Designing an antibody against a DUF6471 domain

How does an antibody grip a surface where oily and charged side chains sit side by side? The target, a DUF6471 domain-containing protein from Campylobacterota, presents helices bearing methionine, leucine and lysine, along with a short loop carrying an aspartate. A binder must cover the nonpolar patches while finding partners for any charges it buries. All structures and changes in binding described here are computed, not measured.

Target sequence: MNKEEVTKHVKQVIKMEMLKKDINFVELRKMMEEKGYNYSLDAIRQKVGRGTYDARFLFEFTDSLDLDVKFVDKE

Starting antibody, numbered sequentially along each chain: VH: QVQLQQSGPELVRPGVSVKISCKGSGYNIKLYSTHWVKQSHAESLEWIGVILPLIDASNYNQKFKDKATMTVDISSSTAYLELARLTSEDSAIYYCAREIGLTERGFYWGQGTLVTVSS VL: DIVMTQTPKFLLVSAGDKVTITCKASQSVSNYLTWYQQKPGQSPKLLIYYASNRYTGVPDRFTGSGYGTDFTFTISTVQAEDLAVYFCQQRYSLPRTFGGGTKVEIK

Backbone model:
């Protein structure tokens, strides 16, 4: 994958989970705050919208949605 | 107050397409997901898909991926469902819906749009 | 897809009777289970969310319970105005899926 395809995939990871939980950014912020992860609404919107979040944010996001992160082998 | 106002009934011939509108008022349509649901008869509800403009994301029920296209026009606060190459199987009431809120979870439904495909 | 099996399909009851409707999910949906009421000629209306919480303005006679795969919806003392089709919906995964509906008629 080139850089643009990687960025699209990174955005898609968060977006699909938000669609599954039927949540918007206000709700995501509240769920994250309940777990002790404090971000402004604008910070969350930018991280998800730009695909510029780091691994810490990804794990904070998945913890807030009660998700585990798993790596599976291709093939 | 949140309102979902759908376009009126459609009587169409097989093979054409139809585009149903759902005007959302009292909220920012960009920030909320819009769902679409088909009701073929009184006891049959099928989820078509969801679209959330804010994150440029959508997901379709696999059954409808080649039939339905969802779009949102943010400037007019209107969601659209386009149904392609209609057959009698597509005759149904089509609903748009929005998530009710942050604490109470479920759909707030539009009034429905009857689509009748006749020969 | 998560299949929601709703029973019974039809109930004919008298006013004052207890109505019990069940939904069984093909896999766990946690408490992400919603009940809707659809009166004749109307769009569905939310009654119960998160399996057991009544939506604002819903009368006490409507209750829900369950977790995981087995869910129950009850009308403790049915009234003539409760004539409707009732649906469960899982909100755990995509696609969202509905039970097949239960038509409740009053004698």

In the starting model, VH CDR-H2 lies against target Lys15, Met16, Met18, Leu19 and Phe25. Target Asp22 accepts hydrogen bonds from VH Ser33 and His35 and forms a salt bridge with VL Arg91. This design is the first running best.

With valine in place of VH Glu104, is binding tightened or loosened? Seemingly neither, in the prediction. Neither side chain makes lasting contact with the target from this CDR-H3 position. Elsewhere, VH Arg105 loses its salt bridge to target Glu27 and VH Lys30 nears the like-charged target Arg45, at no evident net cost. Glu104 stays.

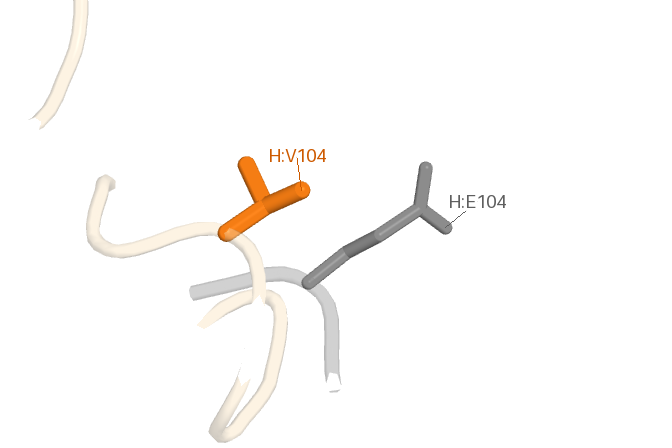
Valine in place of VH Glu104, with the old side chain gray and the new one orange; target residues, blue in close-ups, are too distant to appear. In every panel, a dashed line is a polar contact in that particular model; a bond that most other predictions lack is treated as absent in the text.

Do aspartate in place of VH Ile55 and serine in place of VL Arg96 improve complementarity? No, predicted binding worsens greatly. Ile55 packs against target Lys15, Met18 and Phe25, while Arg96 hydrogen-bonds to the backbone of target Lys20. The variant has no reliable docked structure and is dropped. A charge on a greasy patch and a side chain too short to reach are both plausible causes.

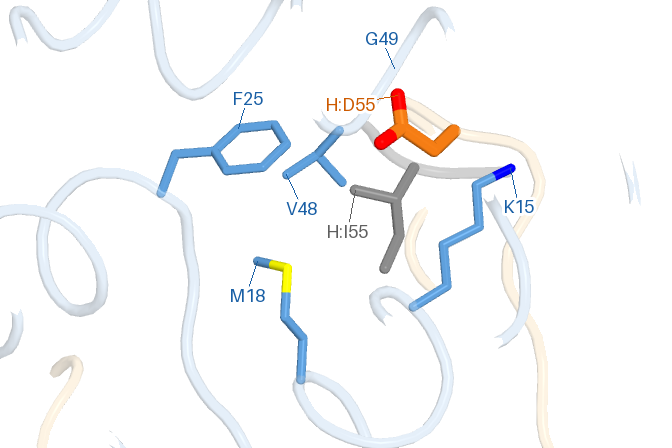
Aspartate in place of VH Ile55, with target Lys15, Met18 and Phe25.

Relative to the running best, would serine in place of VH Leu31 be expected to raise or lower binding? Neither; it would likely leave binding about the same. Both residues only graze target Asn24 from CDR-H1, so the side chain probably matters little. Leu31 stays.

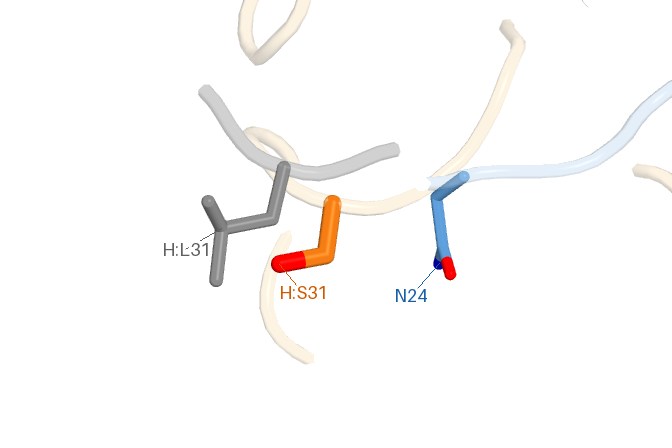
Serine in place of VH Leu31, with target Asn24.

Is binding impaired by threonine in place of VH Leu102 together with serine in place of VL Arg96? Yes, severely, according to the model. Leu102 rests against target Glu27, and Arg96 reaches the target backbone, but the variant cannot be placed with confidence and is discarded. Both severe losses so far share Ser96, which casts suspicion on it without isolating it.

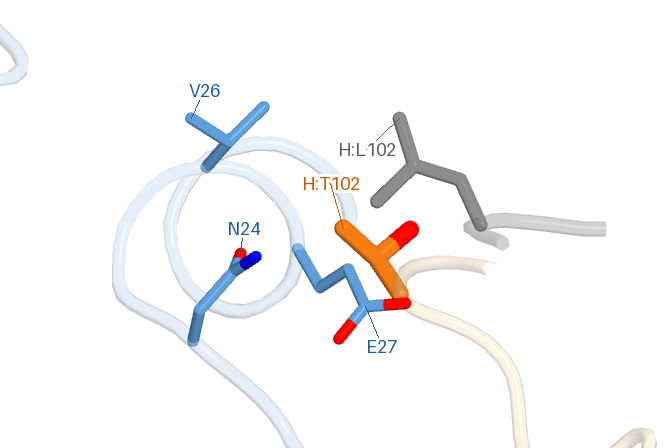
Threonine in place of VH Leu102, with target Asn24, Val26 and Glu27.

With serine in place of VH Gly101, is binding tightened or loosened? Tightened, by the look of the model. Glycine brushes target Glu27, whereas serine makes no steady contact. VH Leu54 gains packing against target Asn24, and VH Arg105 loses its salt bridge to target Glu27. These contacts do not clearly explain the gain, though serine may restrain the CDR-H3 loop. This variant becomes the running best.

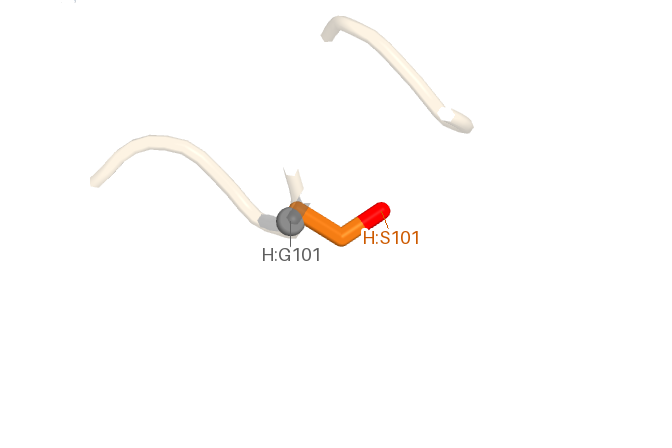
Serine in place of VH Gly101, with no target residue near enough to draw.

Does tyrosine in place of VH Ser33 improve complementarity? No, computed binding worsens sharply. Serine hydrogen-bonds to target Asp22, and with tyrosine no dependable binding mode emerges. Tyrosine also has a hydroxyl, but its ring probably carries that group too far and crowds the site. Ser33 stays.

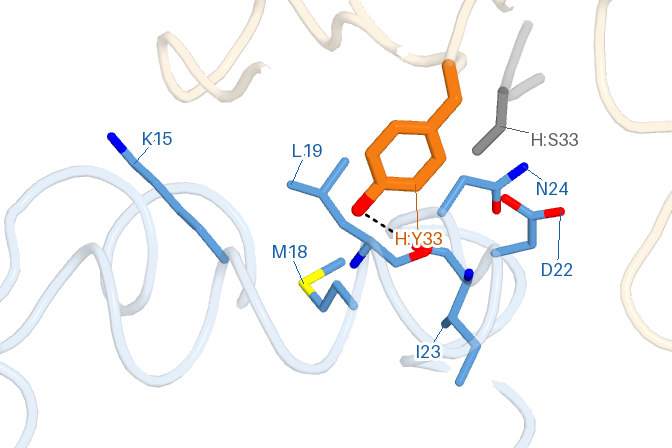
Tyrosine in place of VH Ser33, with target residues including Leu19, Asp22 and Ile23.

Would leucine in place of VH Ala57 be expected to raise or lower binding? Lower it, most likely, and by a lot. Alanine sits against target Lys15 and Leu19, while the leucine variant's position is uncertain. A methyl group seems to be about all that fits against this helix, so Ala57 is retained.

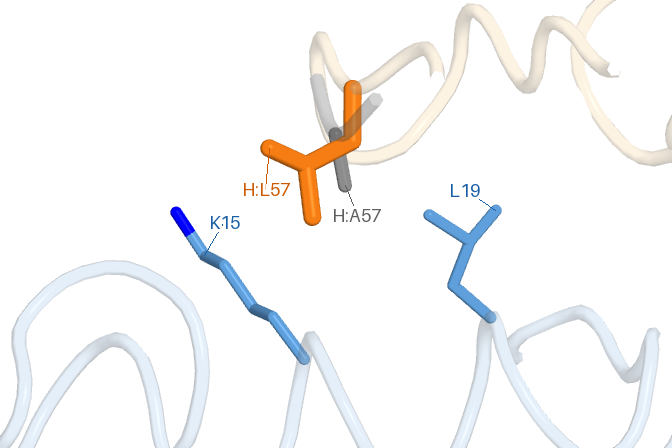
Leucine in place of VH Ala57, with target Lys15 and Leu19.

Is binding impaired by phenylalanine in place of VH Leu52? Yes, it is predicted to weaken. The ring keeps leucine's contacts with target Leu19 and Asn24 and adds target Ile23. However, VH Ile55 loses its packing on target Lys15, and VL Arg96 loses the salt bridge to target Asp22 that it makes in the running best. The extra bulk may unseat these other contacts. Leu52 stays.

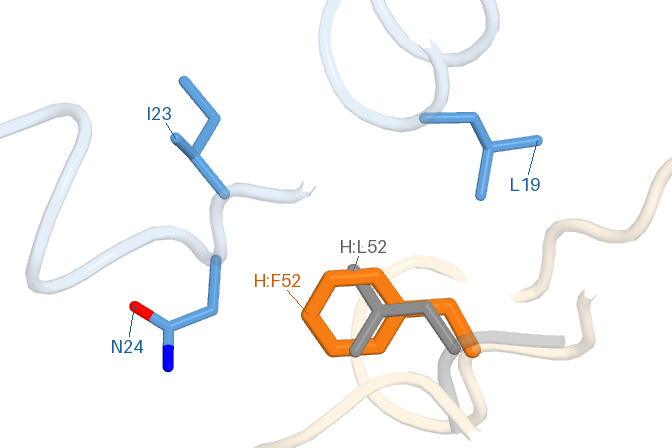
Phenylalanine in place of VH Leu52, with target Leu19, Ile23 and Asn24.

With glutamate in place of VL Arg96, is binding tightened or loosened? Greatly loosened, going by the prediction. Arginine engages both the target's Lys20 backbone and its Asp22 carboxylate; the glutamate variant yields no trustworthy complex and is set aside. This mutation stands alone, and it suggests that the site needs a long, positive hydrogen-bond donor, which neither glutamate nor serine supplies.

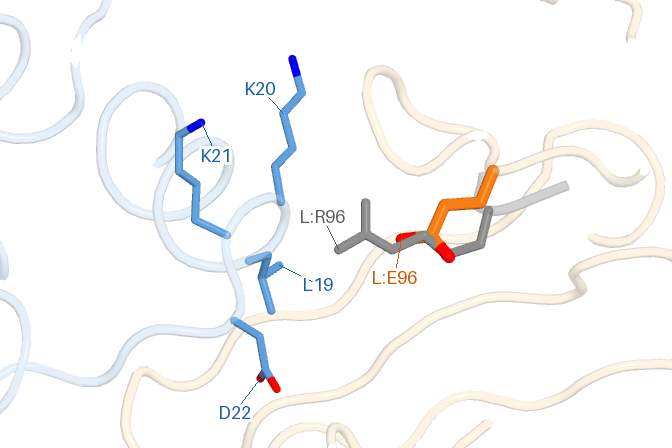
Glutamate in place of VL Arg96, with target Leu19, Lys20, Lys21 and Asp22.

Does valine in place of VH Leu102 improve complementarity? No, modelled binding worsens. Valine keeps the contact with target Glu27 and adds target Ile23, but VH Ile55 slips off target Leu19 and VH Arg105 loses its hydrogen bond to the target's Asp22 backbone. A shorter side chain may shift how the antibody sits. Valine is not kept.

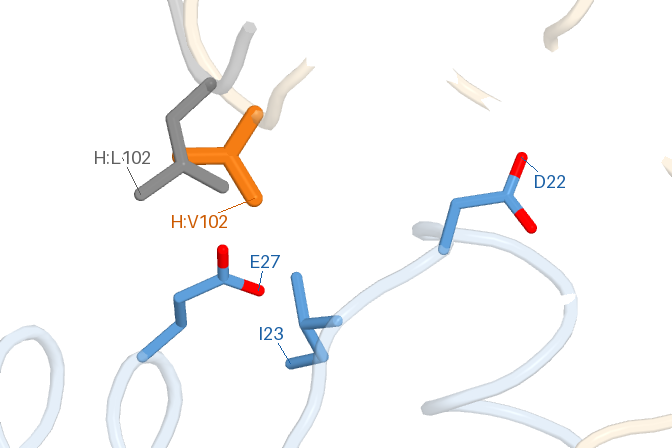
Valine in place of VH Leu102, with target Asp22, Ile23 and Glu27.

Would arginine in place of VH Ser33 and methionine in place of VH Leu52 be expected to raise or lower binding? Lower it substantially, most likely. Serine's bond to target Asp22 and leucine's packing on target Leu19 and Asn24 give way to an unresolved arrangement, and the pair is dropped. Arginine offers a complementary charge but, like tyrosine, may be too big here; methionine's share cannot be separated.

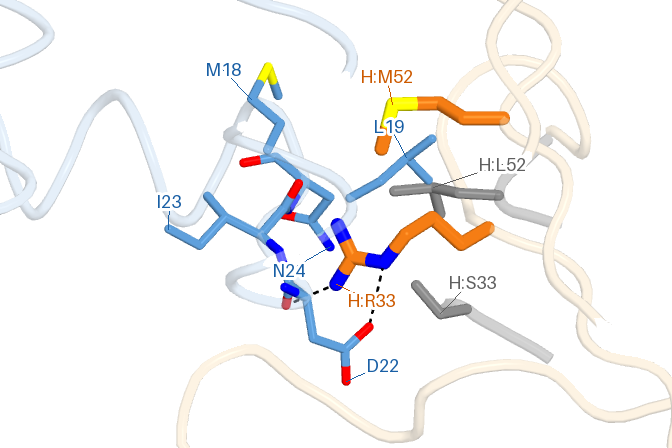
Arginine in place of VH Ser33 and methionine in place of VH Leu52, with target residues including Leu19, Asp22 and Asn24.

Is binding impaired by leucine in place of VH Asn59? Yes, the prediction is weaker. Asparagine lies against target Met16, which might seem a natural partner for leucine, yet the variant has no well-defined placement. The contacts leave this unexplained, and Asn59 stays.

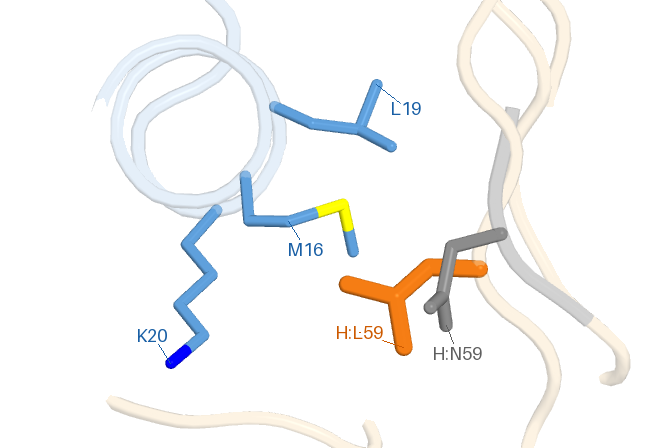
Leucine in place of VH Asn59, with target Met16, Leu19 and Lys20.

With phenylalanine in place of VH Leu52 and asparagine in place of VL Arg96, is binding tightened or loosened? Loosened, as computed. The new contacts cannot be read reliably. Phenylalanine is already unfavorable alone, and asparagine lacks the charge and reach that arginine brings to target Asp22 and Lys20, so either could contribute. Neither is kept.

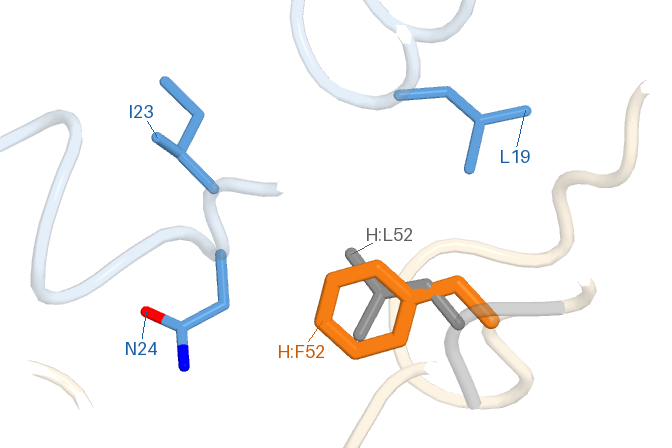
Phenylalanine in place of VH Leu52, with target Leu19, Ile23 and Asn24.

Do serines in place of VH Leu31 and VH Leu102 improve complementarity? No, predicted binding worsens. Ser31 preserves the running best's backbone hydrogen bond to target Asn24, and Ser102 keeps touching target Glu27 while adding a backbone hydrogen bond to it. But VH Leu52 and Leu54 lose target Asn24, and VH Ile55 loses target Leu19. Since Ser31 is neutral in the starting design, shrinking residue 102 is the likelier cause. Both leucines stay.

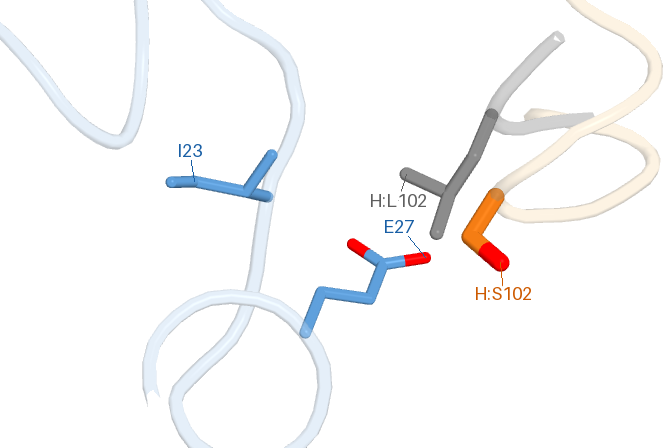
Serine in place of VH Leu102, with target Ile23 and Glu27.

Would threonine in place of VH Ser58 be expected to raise or lower binding? Lower it, most likely. Either residue only skims target Leu19, but with threonine VH Leu54 leaves target Asn24 and VH Ile55 leaves target Leu19. The branched side chain may disturb CDR-H2 indirectly. Ser58 stays.

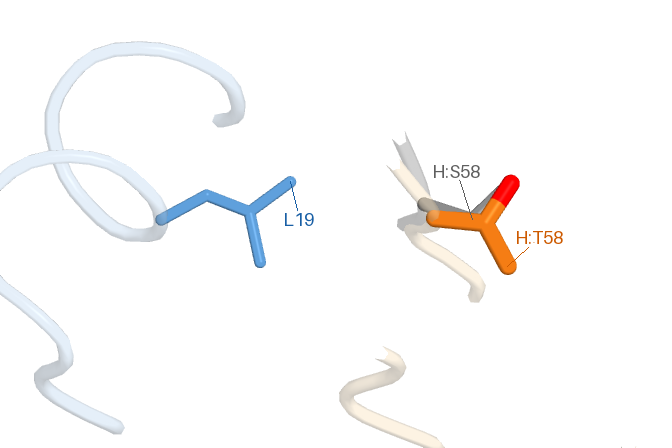
Threonine in place of VH Ser58, with target Leu19.

Is binding impaired by aspartate in place of VH Leu54? Not at all; it is predicted to be greatly enhanced. Leucine packs against target Asn24 and Phe25. Aspartate keeps the Asn24 contact, hydrogen-bonds to the Phe25 backbone and forms a salt bridge with target Arg45. The carboxylate apparently finds polar partners that leucine cannot use. This variant becomes the running best.

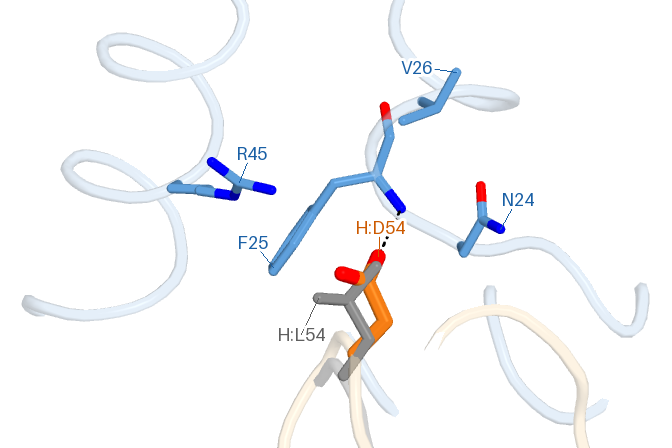
Aspartate in place of VH Leu54, with target Asn24, Phe25, Val26 and Arg45.

With isoleucine in place of VH Glu99 and phenylalanine in place of VH Leu102, is binding tightened or loosened? Tightened, the model suggests. Glu99 holds a negative charge beside target Asp22, and isoleucine keeps the packing without that repulsion. Phenylalanine covers target Ile23 as well as Glu27, and VL Arg96 gains packing on target Lys20. Charge relief and added bulk may both help, but neither is tested alone. Both are carried forward.

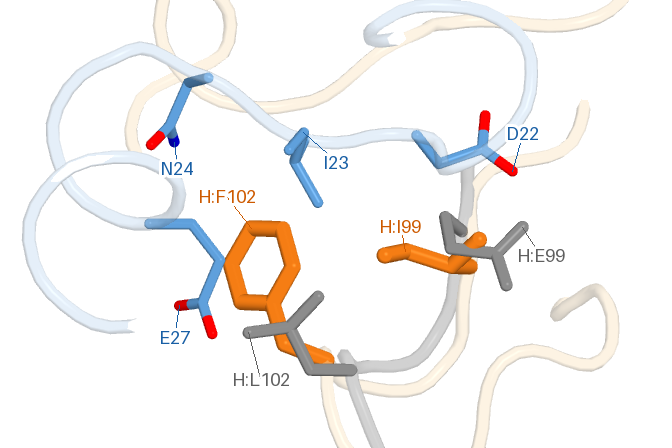
Isoleucine in place of VH Glu99 and phenylalanine in place of VH Leu102, with target Asp22, Ile23, Asn24 and Glu27.

The best design overall carries VH Asp54, Ile99, Ser101 and Phe102. It has a confidently modelled interface and is predicted to bind far better than the start.

Final sequence: VH: QVQLQQSGPELVRPGVSVKISCKGSGYNIKLYSTHWVKQSHAESLEWIGVILPDIDASNYNQKFKDKATMTVDISSSTAYLELARLTSEDSAIYYCARIISFTERGFYWGQGTLVTVSS VL: DIVMTQTPKFLLVSAGDKVTITCKASQSVSNYLTWYQQKPGQSPKLLIYYASNRYTGVPDRFTGSGYGTDFTFTISTVQAEDLAVYFCQQRYSLPRTFGGGTKVEIK

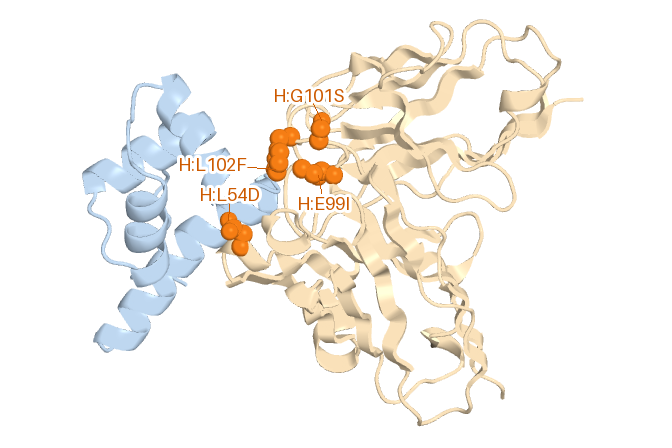
The final complex, with the target pale blue, the antibody pale orange and the mutated side chains as orange spheres.

What does this target want from a binder? The predictions favor surrounding target Asp22 with hydrogen-bond donors and positive charge: a small VH Ser33, VH His35, and VL Arg91 and Arg96, probably with a neutral residue at VH 99. Along the target helix from Lys15 to Leu19, they favor closely fitted nonpolar side chains at VH Leu52, Ile55 and Ala57, with Ser58 and Asn59 left alone.

Beside target Asn24 and Phe25 they favor aspartate at VH 54, whose backbone hydrogen bond persists in the final model although its salt bridge to target Arg45 does not. In CDR-H3 they favor serine at VH 101 and, more tentatively, a large hydrophobic residue at VH 102 over target Ile23 and Glu27. They argue against enlarging VH 33, 52 or 57, shrinking VH 102, and giving up VL Arg96.